Substitutions in an antibody Fv modelled against flagellar assembly factor FliW

Target, FliW from Bacillales: MQIETKFHGSLEIKDTDKWSFPKGLPGFEEEKEFTLLPIEGNDIFQVLQSTKTPAVAFIVANPYTLIDDYSFDIDEPTIELLGIQNPEDIMVLGVVSLKQPFENSTINLQAPLIFQLNNRKAKQMILNDNRFDIRQPIGKGGN

Starting Fv, with the heavy chain (HC) and light chain (LC) each numbered sequentially: VH: QVQLVQSGAEVKKPGASVKVSCKAFGYTFTDYYIHWVRQAPGQGLEWVGWIDPEDGTTNYAQKFQGRVTMTRDTSISTAYMELSRLRSDDTAVYYCARFQIKPDGEEIWGQGTMVTVSS VL: DIQMTQSPSSVSASVGDRVTIACRASESVSNFLNWYQQRPGKAPQLLIYAASNLESGVPSRFSGSGSGTDFTLTINSLQPEDFATYYCQQYDITPSTFGGGTKLEIK

Predicted structure:
């Protein structure tokens, strides 16, 4: 399948590279299908790219490698939607805002992306938890 | 197309102020910092500061603290740098730039604004 | 502030030569380091980002290496258009300081 992308031009992707977002994303509810693309020269960040809409793409990262003490419970609607049975079933990513200088870059901890590895379904879950920031610093010093 | 367009050259007397504008085209102005960098004739590049257009937060190099003010007008996608109490050694080309971290957009420089401070 | 020290301040070289330019940061900047080329009368142009990645459209004779505090820009087989001034810049923390520049002149 050939897709157009925001950052990678035209790409060929396999059906096994697709992620289904049955509910889309908040603010992008019509975007039901994405793929994860690598960033050259950067092992920490990836791009979550809409397969339908080239301009719709998000920079994402694993919050557990960037932030100490990040944990949350997955809510029942998300467990049901994604068919989650075990913790090993899932991968978690956060939406990143990159800034220069890098110390001002942030990750959204209030709205994790939950990926079910076995069926390749995903959802953005909105937390109602005061412990977590929408703009959590990820650089040195956090300030 | 993404670009930054700066105001024209200025000639000023010592003790005056100058305000340089930088208008952004082709992208969401509030998503990216605007940096200001200057270069005196025959000299290297010197970072002046940045502004976050979303909330107006600024950070200035210590050398310019108290003399520089960076502002923006989001309704016209324009950043400003004002430098006061000008001295002859403030003579330089002043650039605005959108510095980025790949892949989130290209790095864009304005064309530069020559500011000449002379008696 | 992180000081960026470039060496040498100038180099005299011939077309076809290999040139190496060094940049040293006063503390680690990881790989958050850019290299710029500036021709007379022009704005700087990004050559290398993240220490070693070529910007789009930059010829493969340019390469960057290093991490932490010590970085190198290498130009293999100099061409006439490569005679310019080169700057490193760290972008890890504020202020995003530049090196003092290296002027590459034709011999």
């Amino acid at each position: 399948m050939q897709i157009e992308t925001k950052f990678h031009g035209s790409l060929e992707i396999k059906d096994t590279d697709k992620w289904s977002f049955p509910k889309g994303l908040p603010g992008f509810e019509e975007e039901k299908e994405f793929t994860l693309l690598p960033i050259e020269g950067n092992d920490i960040f990836q791009v979550l790219q809409s397969t339908k809409t080239p301009a719709v793409a998000f920079i994402v990262a694993n919050p557990y490698t960037l932030i100490d003490d990040y944990s949350f419970d997955i809510d029942e609607p998300t467990i049901e939607l994604l068919g989650i049975q075990n913790p090993e079933d899932i991968m978690v990513l956060g939406v990143v805002s990159l800034k220069q200088p890098f110390e001002n870059s942030t990750i959204n901890l209030q709205a994790p992306l939950i990926f079910q590895l076995n069926n390749r379904k995903a959802k953005q879950m909105i937390l109602n938890d005061n412990r977590f920031d929408i703009r959590q610093p990820i650089g040195k010093g956090g300030n | 197309q993404v670009q930054l367009v700066q105001s024209g050259a200025e000639v000023k007397k010592p003790g005056a102020s100058v305000k340089v504008s930088c208008k952004a085209f082709g992208y969401t102005f509030t998503d990216y910092y605007i940096h200001w960098v200057r270069q005196a004739p025959g000299q290297g590049l010197e970072w002046v500061g940045w502004i976050d257009p979303e909330d107006g937060t600024t950070n200035y190099a210590q050398k310019f603290q108290g003399r520089v003010t960076m502002t923006r007008d989001t309704s016209i996608s324009t950043a400003y740098m004002e430098l006061s109490r000008l001295r002859s050694d403030d003579t330089a080309v002043y650039y605005c730039a959108r510095f980025q971290i790949k892949p989130d957009g290209e790095e864009i420089w304005g064309q530069g604004t020559m500011v000449t401070v002379s008696s | 502030d992180i000081q960026m020290t470039q060496s040498p301040s100038s180099v005299s070289a011939s077309v076809g030569d290999r040139v190496t330019i060094a940049c040293r940061a006063s503390e680690s900047v990881s790989n958050f380091l850019n290299w710029y080329q500036q021709r007379p009368g022009k704005a700087p142009q990004l050559l290398i980002y993240a220490a070693s990645n070529l910007e789009s459209g930059v010829p493969s004779r340019f390469s960057g290496s290093g991490s932490g505090t010590d970085f190198t820009l290498t130009i293999n087989s100099l061409q006439p258009e490569d005679f310019a001034t080169y700057y490193c810049q760290q972008y890890d923390i504020t202020p995003s300081t530049f090196g003092g520049g290296t002027k590459l002149e034709i011999k």

All structures and binding outcomes here were computed predictions, not measurements.

1. The HC D104E/LC Y49W/LC D92L variant, set against the starting design, was predicted to be a stronger binder. In CDR-H3, Glu104 kept the aspartate's contact with target Ile59 and, being a methylene longer, also reached target Phe7. In CDR-L3, Leu92 gave up a salt bridge to target Lys140 and lay against target Phe102, keeping the backbone hydrogen bond to target Glu103 but not the one to Phe102. Trp49, in the LC framework, grazed target Glu40, where tyrosine had made no lasting contact. Elsewhere, HC Asp31 lost its backbone hydrogen bond to target Lys99, and HC Ile101 came away from target Gln100 and Phe102. The new packing on aromatic rings may have outweighed these losses, but no single substitution could be credited. All three were carried forward as the current lead.

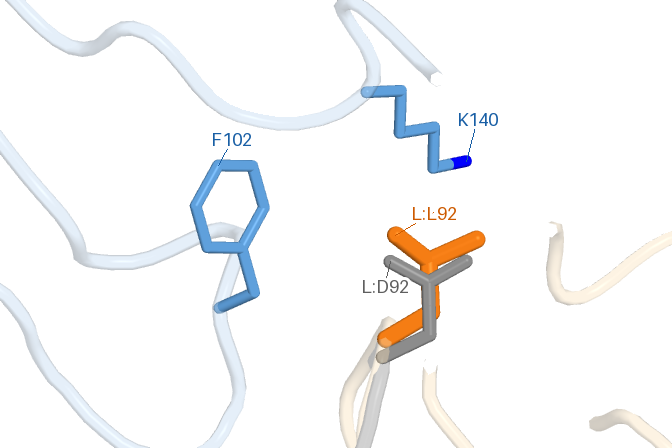
LC D92L beside target Phe102 and Lys140, with the old side chain in gray, the new one in orange and target residues in blue. Here and below, any dashes link polar atoms that lie close in one sampled model; the discussion ignores those that don't recur across predictions.

2. For predicted binding to FliW, HC P103G was strongly detrimental. In the current lead, this CDR-H3 proline rested on a hydrophobic patch formed by target Phe7, Ile39 and Ile59. With glycine, the complex could not be modelled reliably. Proline supplies a nonpolar ring and restrains the backbone, whereas glycine does neither, so both packing and loop shape probably suffered.

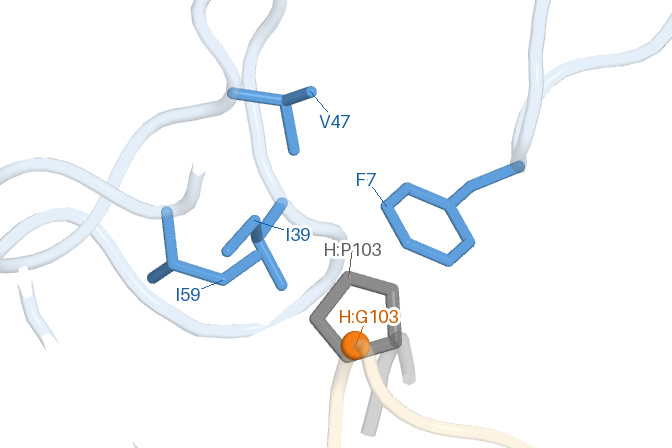
HC P103G, laid onto the earlier design's pose, with target Phe7, Ile39, Val47 and Ile59.

3. The HC P103T variant was expected to bind far less tightly than the current lead. No dependable binding mode emerged, leaving nothing to compare with the proline's contacts on target Phe7, Ile39 and Ile59. Threonine is close to proline in size, which suggested that filling the space was not enough. It brings a hydroxyl to a greasy surface and lacks the ring that ties down the backbone.

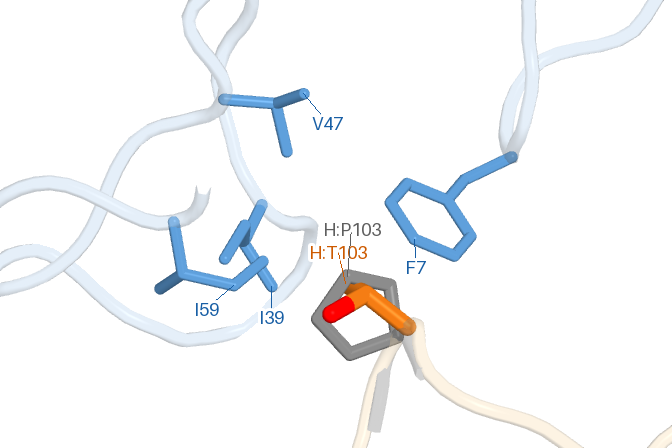
HC P103T with target Phe7, Ile39, Val47 and Ile59.

4. Next came LC N34Y, which greatly worsened modelled binding relative to the current lead. Asn34 in CDR-L1 had only brushed target Gln100. The tyrosine formed a hydrogen bond to that residue, and HC Ile101 packed against it again. These gains did not explain the result. One possibility was that a large ring fitted poorly in a position close to where the two antibody chains meet.

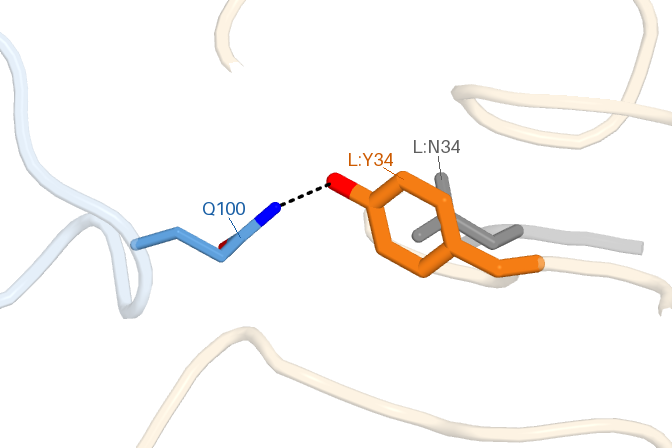
LC N34Y next to target Gln100.

5. With HC E104V, the prediction was unfavorable compared with the current lead. Valine held on to target Ile59 but lost the glutamate's contact with target Phe7. HC Asp31 recovered its backbone hydrogen bond to target Lys99, and HC Ile101 its packing on target Gln100 and Phe102, without making up the difference. The position may have preferred a long, flexible side chain with a polar tip to a short, branched hydrophobe.

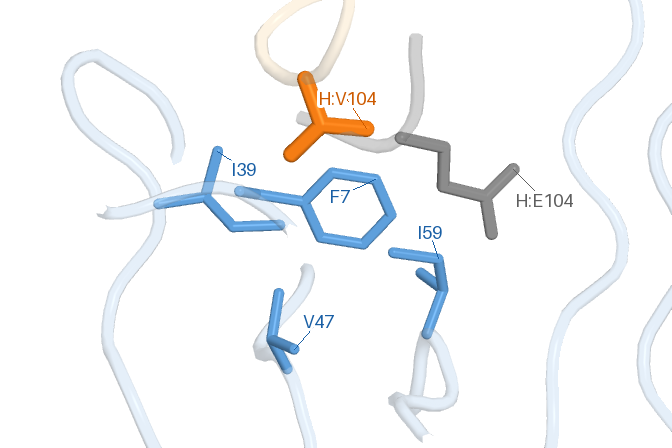
HC E104V, with the old binder laid onto the new pose, near target Phe7, Ile39, Val47 and Ile59.

6. The LC I93K variant, set against the current lead, was a stronger binder in the model. Ile93 in CDR-L3 had touched both Glu103 and Lys140 of the target, and the lysine kept only the Glu103 contact. A positive charge beside that glutamate plausibly suited the surface better than a hydrocarbon, although no salt bridge was seen. This variant became the current lead.

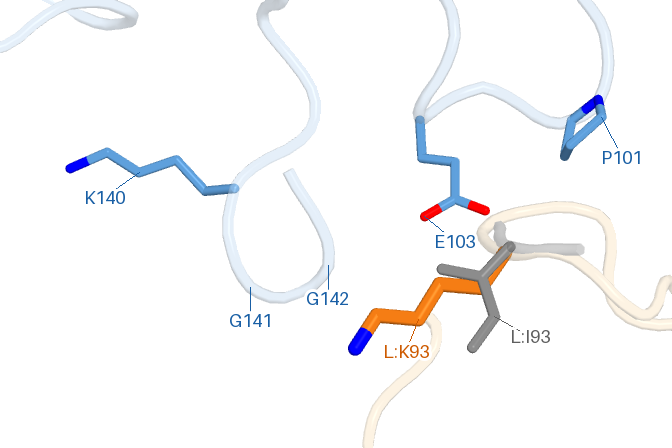
LC I93K with target Pro101, Glu103, Lys140, Gly141 and Gly142.

7. For computed binding, HC P103Q was highly detrimental, and the current lead stood. Where proline had sat against target Phe7, Ile39 and Ile59, the glutamine variant could not be placed with any certainty. A flexible side chain ending in a polar amide was presumably a poor substitute for a compact, rigid ring on this patch.

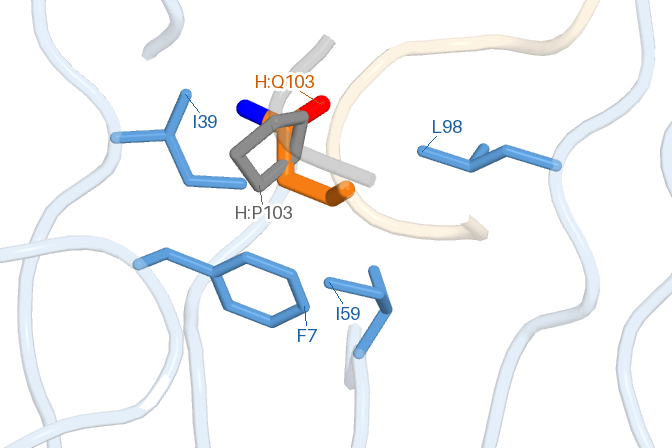
HC P103Q among target Phe7, Ile39, Ile59 and Leu98.

8. The HC Q100K variant was predicted to bind much less tightly than the current lead. HC Gln100, in CDR-H3, had made a backbone hydrogen bond to the target's own Gln100, and with lysine there was no trustworthy model of the complex. That contact alone did not explain why the side chain mattered. The added charge might have been hard to accommodate, or the glutamine might have helped to shape the loop.

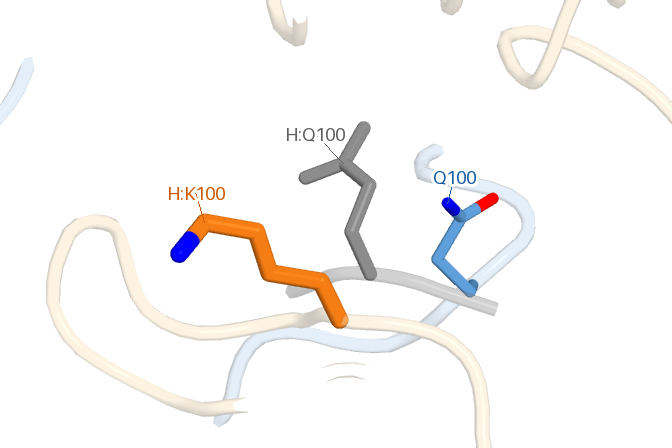
HC Q100K beside target Gln100.

9. Next came LC T94N, which left predicted binding about where it was. Asn94 in CDR-L3 retained the threonine's backbone hydrogen bond to target Glu103, packed against target Pro101 and Glu103, and added hydrogen bonds to target Glu103 and Asn104. HC Trp50 also met target Asn104, and HC Ile101 regained target Gln100 and Phe102. However, HC Tyr33 lost its packing on target Gln100 and Pro101 and its hydrogen bond to target Asn104. The gains and losses seemed to cancel, and the current lead kept its threonine.

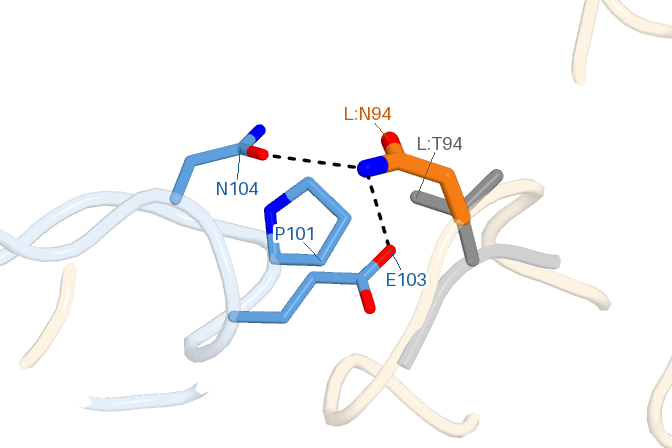
LC T94N with target Pro101, Glu103 and Asn104.

10. With HC P103Y/HC E104L/LC A50E, the prediction was very unfavorable relative to the current lead. HC Tyr103 touched target Ile39 and Asn42 but lost the proline's hold on target Phe7 and Ile59. HC Leu104 covered those two residues, as glutamate had, and added target Ile39. In CDR-L2, Glu50 found no stable partner, whereas alanine had skimmed target Gly41. HC Asp31 gained a salt bridge to target Lys6, but the backbone hydrogen bond from HC Gln100 to target Gln100 disappeared, as did the packing of LC Leu92 on target Phe102. Losing the proline was a likely contributor, though the three effects could not be separated.

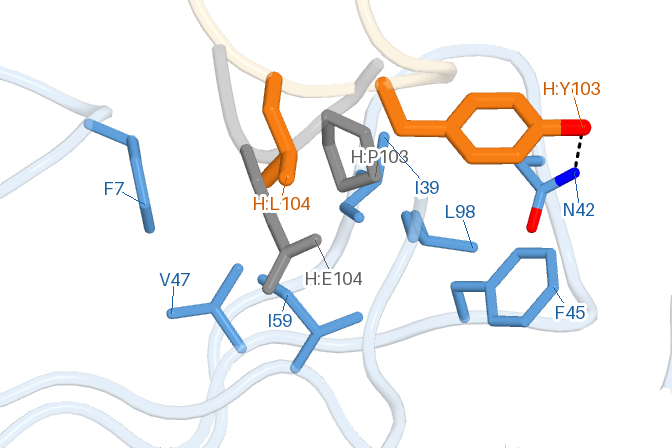
HC P103Y/E104L, with the old binder laid onto the new pose, among target Phe7, Ile39, Asn42, Phe45, Val47, Ile59 and Leu98.

11. The HC Y33F/HC E104D/LC K93N variant, set against the current lead, was a weaker predicted binder. Tyr33 in CDR-H1 had lain against target Gln100, Pro101 and Asn104 and hydrogen bonded to the last of these. Phenylalanine, lacking the hydroxyl, simply packed against target Lys99 and Asn104. HC Asp104 reached target Ile59 but not Phe7, and LC Asn93 stayed on target Glu103 without the lysine's charge. The contacts of HC Asp31 with target Lys99 and of HC Ile101 with target Gln100 and Phe102 returned. Each substitution removed something potentially useful, so none could be singled out.

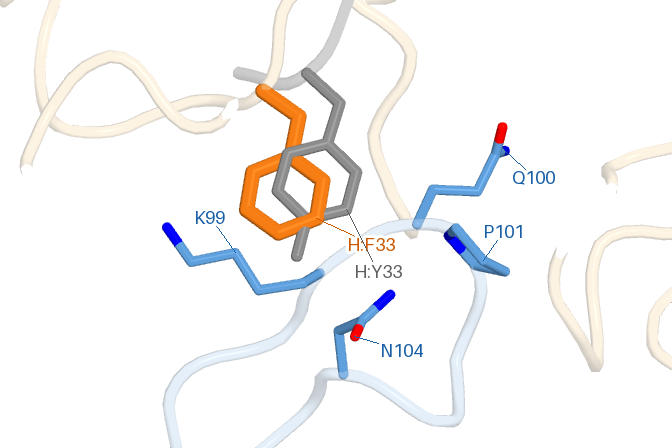
HC Y33F with target Lys99, Gln100, Pro101 and Asn104.

12. For modelled binding, LC Y91F was severely detrimental compared with the current lead. Like the tyrosine, Phe91 in CDR-L3 packed against target Gln100 and made a main-chain hydrogen bond with target Phe102. HC Ile101 gained contact with target Gln100, while HC Glu104 lost target Phe7. Such modest shifts hardly accounted for so large a drop. Since the two side chains differ only by a hydroxyl, the site may have needed a polar group.

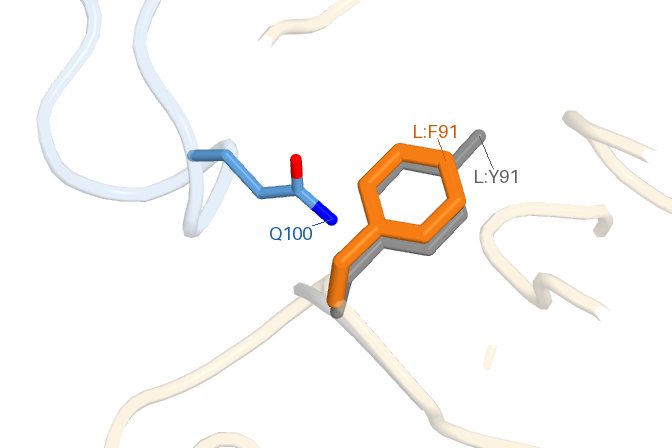
LC Y91F next to target Gln100.

13. The HC I101N/HC P103E/LC F32Q variant was expected to bind far more weakly than the current lead. HC Ile101 had packed against target Leu98 and Lys99, HC Pro103 against target Phe7, Ile39 and Ile59, and Phe32 of CDR-L1 against target Phe102. With all three made polar, no convincing arrangement of the complex was found. Loss of hydrophobic contact was a reasonable explanation, but replacing the proline alone had already been very costly, so little could be concluded about the other two positions.

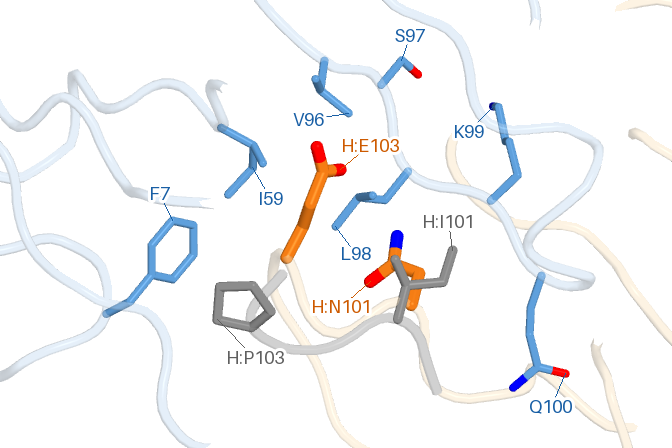
HC I101N/P103E, laid onto the earlier design's pose, with target Phe7, Ile59 and Val96 through Gln100.

14. Next came HC E104I, which worsened predicted binding relative to the current lead. Isoleucine touched target Phe7 and Ile59 just as glutamate had, so the contacts offered no explanation, and reaching Phe7 was evidently not sufficient. Perhaps glutamate could lay its methylenes along the patch while keeping its carboxylate in water, an option that isoleucine lacks.

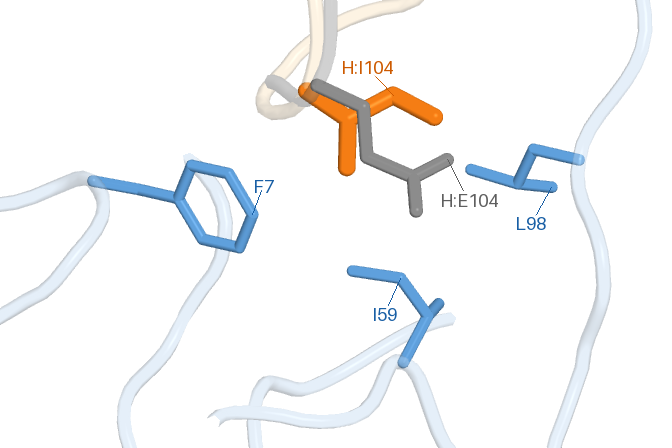
HC E104I with target Phe7, Ile59 and Leu98.

15. With LC Y91S, the prediction was favorable, and this variant replaced the current lead. Serine preserved the tyrosine's packing on target Gln100 and its main-chain hydrogen bond with target Phe102, while HC Tyr33 lost contact with target Gln100. No new interaction accounted for the gain. Serine and tyrosine share the hydroxyl that phenylalanine lacks, which suggested that polarity mattered more here than the ring. The smaller residue may also have eased crowding.

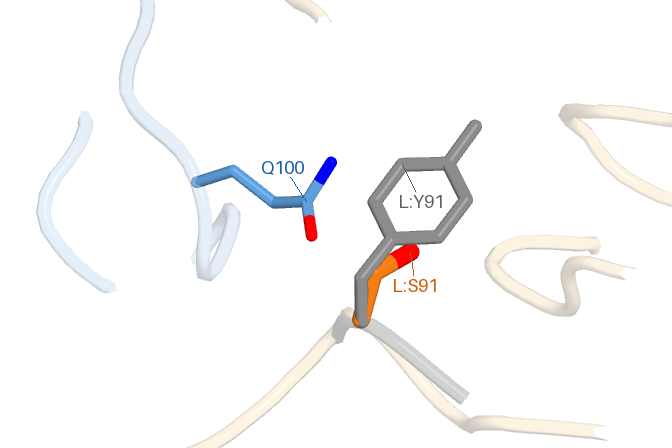
LC Y91S next to target Gln100.

16. The HC E104Y variant, set against the current lead, was computed to be a weaker binder. Tyrosine retained the contacts with target Phe7 and Ile59, and HC Ile101 picked up target Gln100, but HC Tyr33 lost its hydrogen bond to target Asn104. That loss may have contributed. Together with the valine and isoleucine results, however, the outcome pointed to a preference for the charge or flexibility of glutamate.

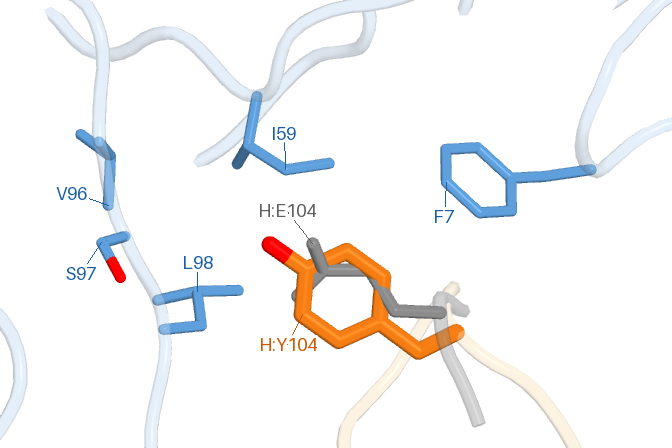
HC E104Y with target Phe7, Ile59, Val96, Ser97 and Leu98.

The best design overall was variant 15: VH: QVQLVQSGAEVKKPGASVKVSCKAFGYTFTDYYIHWVRQAPGQGLEWVGWIDPEDGTTNYAQKFQGRVTMTRDTSISTAYMELSRLRSDDTAVYYCARFQIKPEGEEIWGQGTMVTVSS VL: DIQMTQSPSSVSASVGDRVTIACRASESVSNFLNWYQQRPGKAPQLLIWAASNLESGVPSRFSGSGSGTDFTLTINSLQPEDFATYYCQQSLKTPSTFGGGTKLEIK

It carried HC D104E and LC Y49W/Y91S/D92L/I93K. Its interface was modelled with confidence, and its predicted binding was far better than that of the starting Fv.

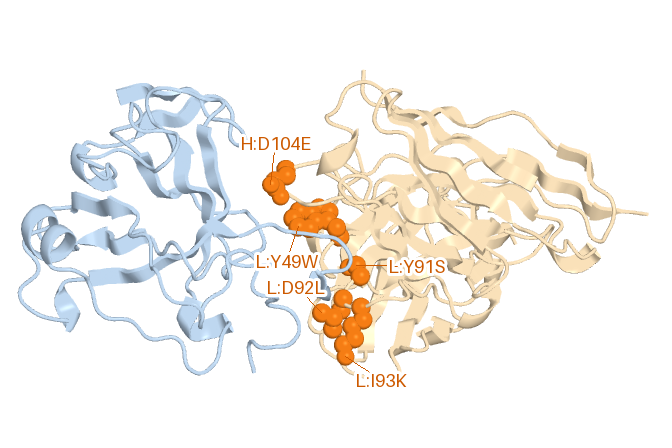
The whole final complex, with the target in pale blue, the binder in pale orange and the side chains that differ from the start as orange spheres.

Overall, the predictions favored a binder that engaged two parts of FliW. On the hydrophobic patch of target Phe7, Ile39 and Ile59, they favored proline at HC 103, and every variant without it fared far worse. Beside it, at HC 104, glutamate did better than valine, isoleucine or tyrosine, despite its nonpolar partners.

Along the loop and helix from target Leu98 to Asn104, the best design made hydrogen bonds involving the backbone through HC His35, HC Gln100 and LC positions 91, 92 and 94. Packing came from HC Tyr33, Phe99 and Ile101 and from LC Phe32, although none of these was changed on its own. The predictions favored a small, hydroxyl-bearing residue at LC 91 and lysine at LC 93, next to target Glu103. LC Leu92 against target Phe102 and LC Trp49 were supported only as part of a combination.

The changes to avoid, by the same predictions, were replacing HC Pro103 and placing lysine at HC 100, tyrosine at LC 34 or phenylalanine at LC 91. Extra contacts alone were a poor guide, since added hydrogen bonds came with unchanged or much weaker predicted binding.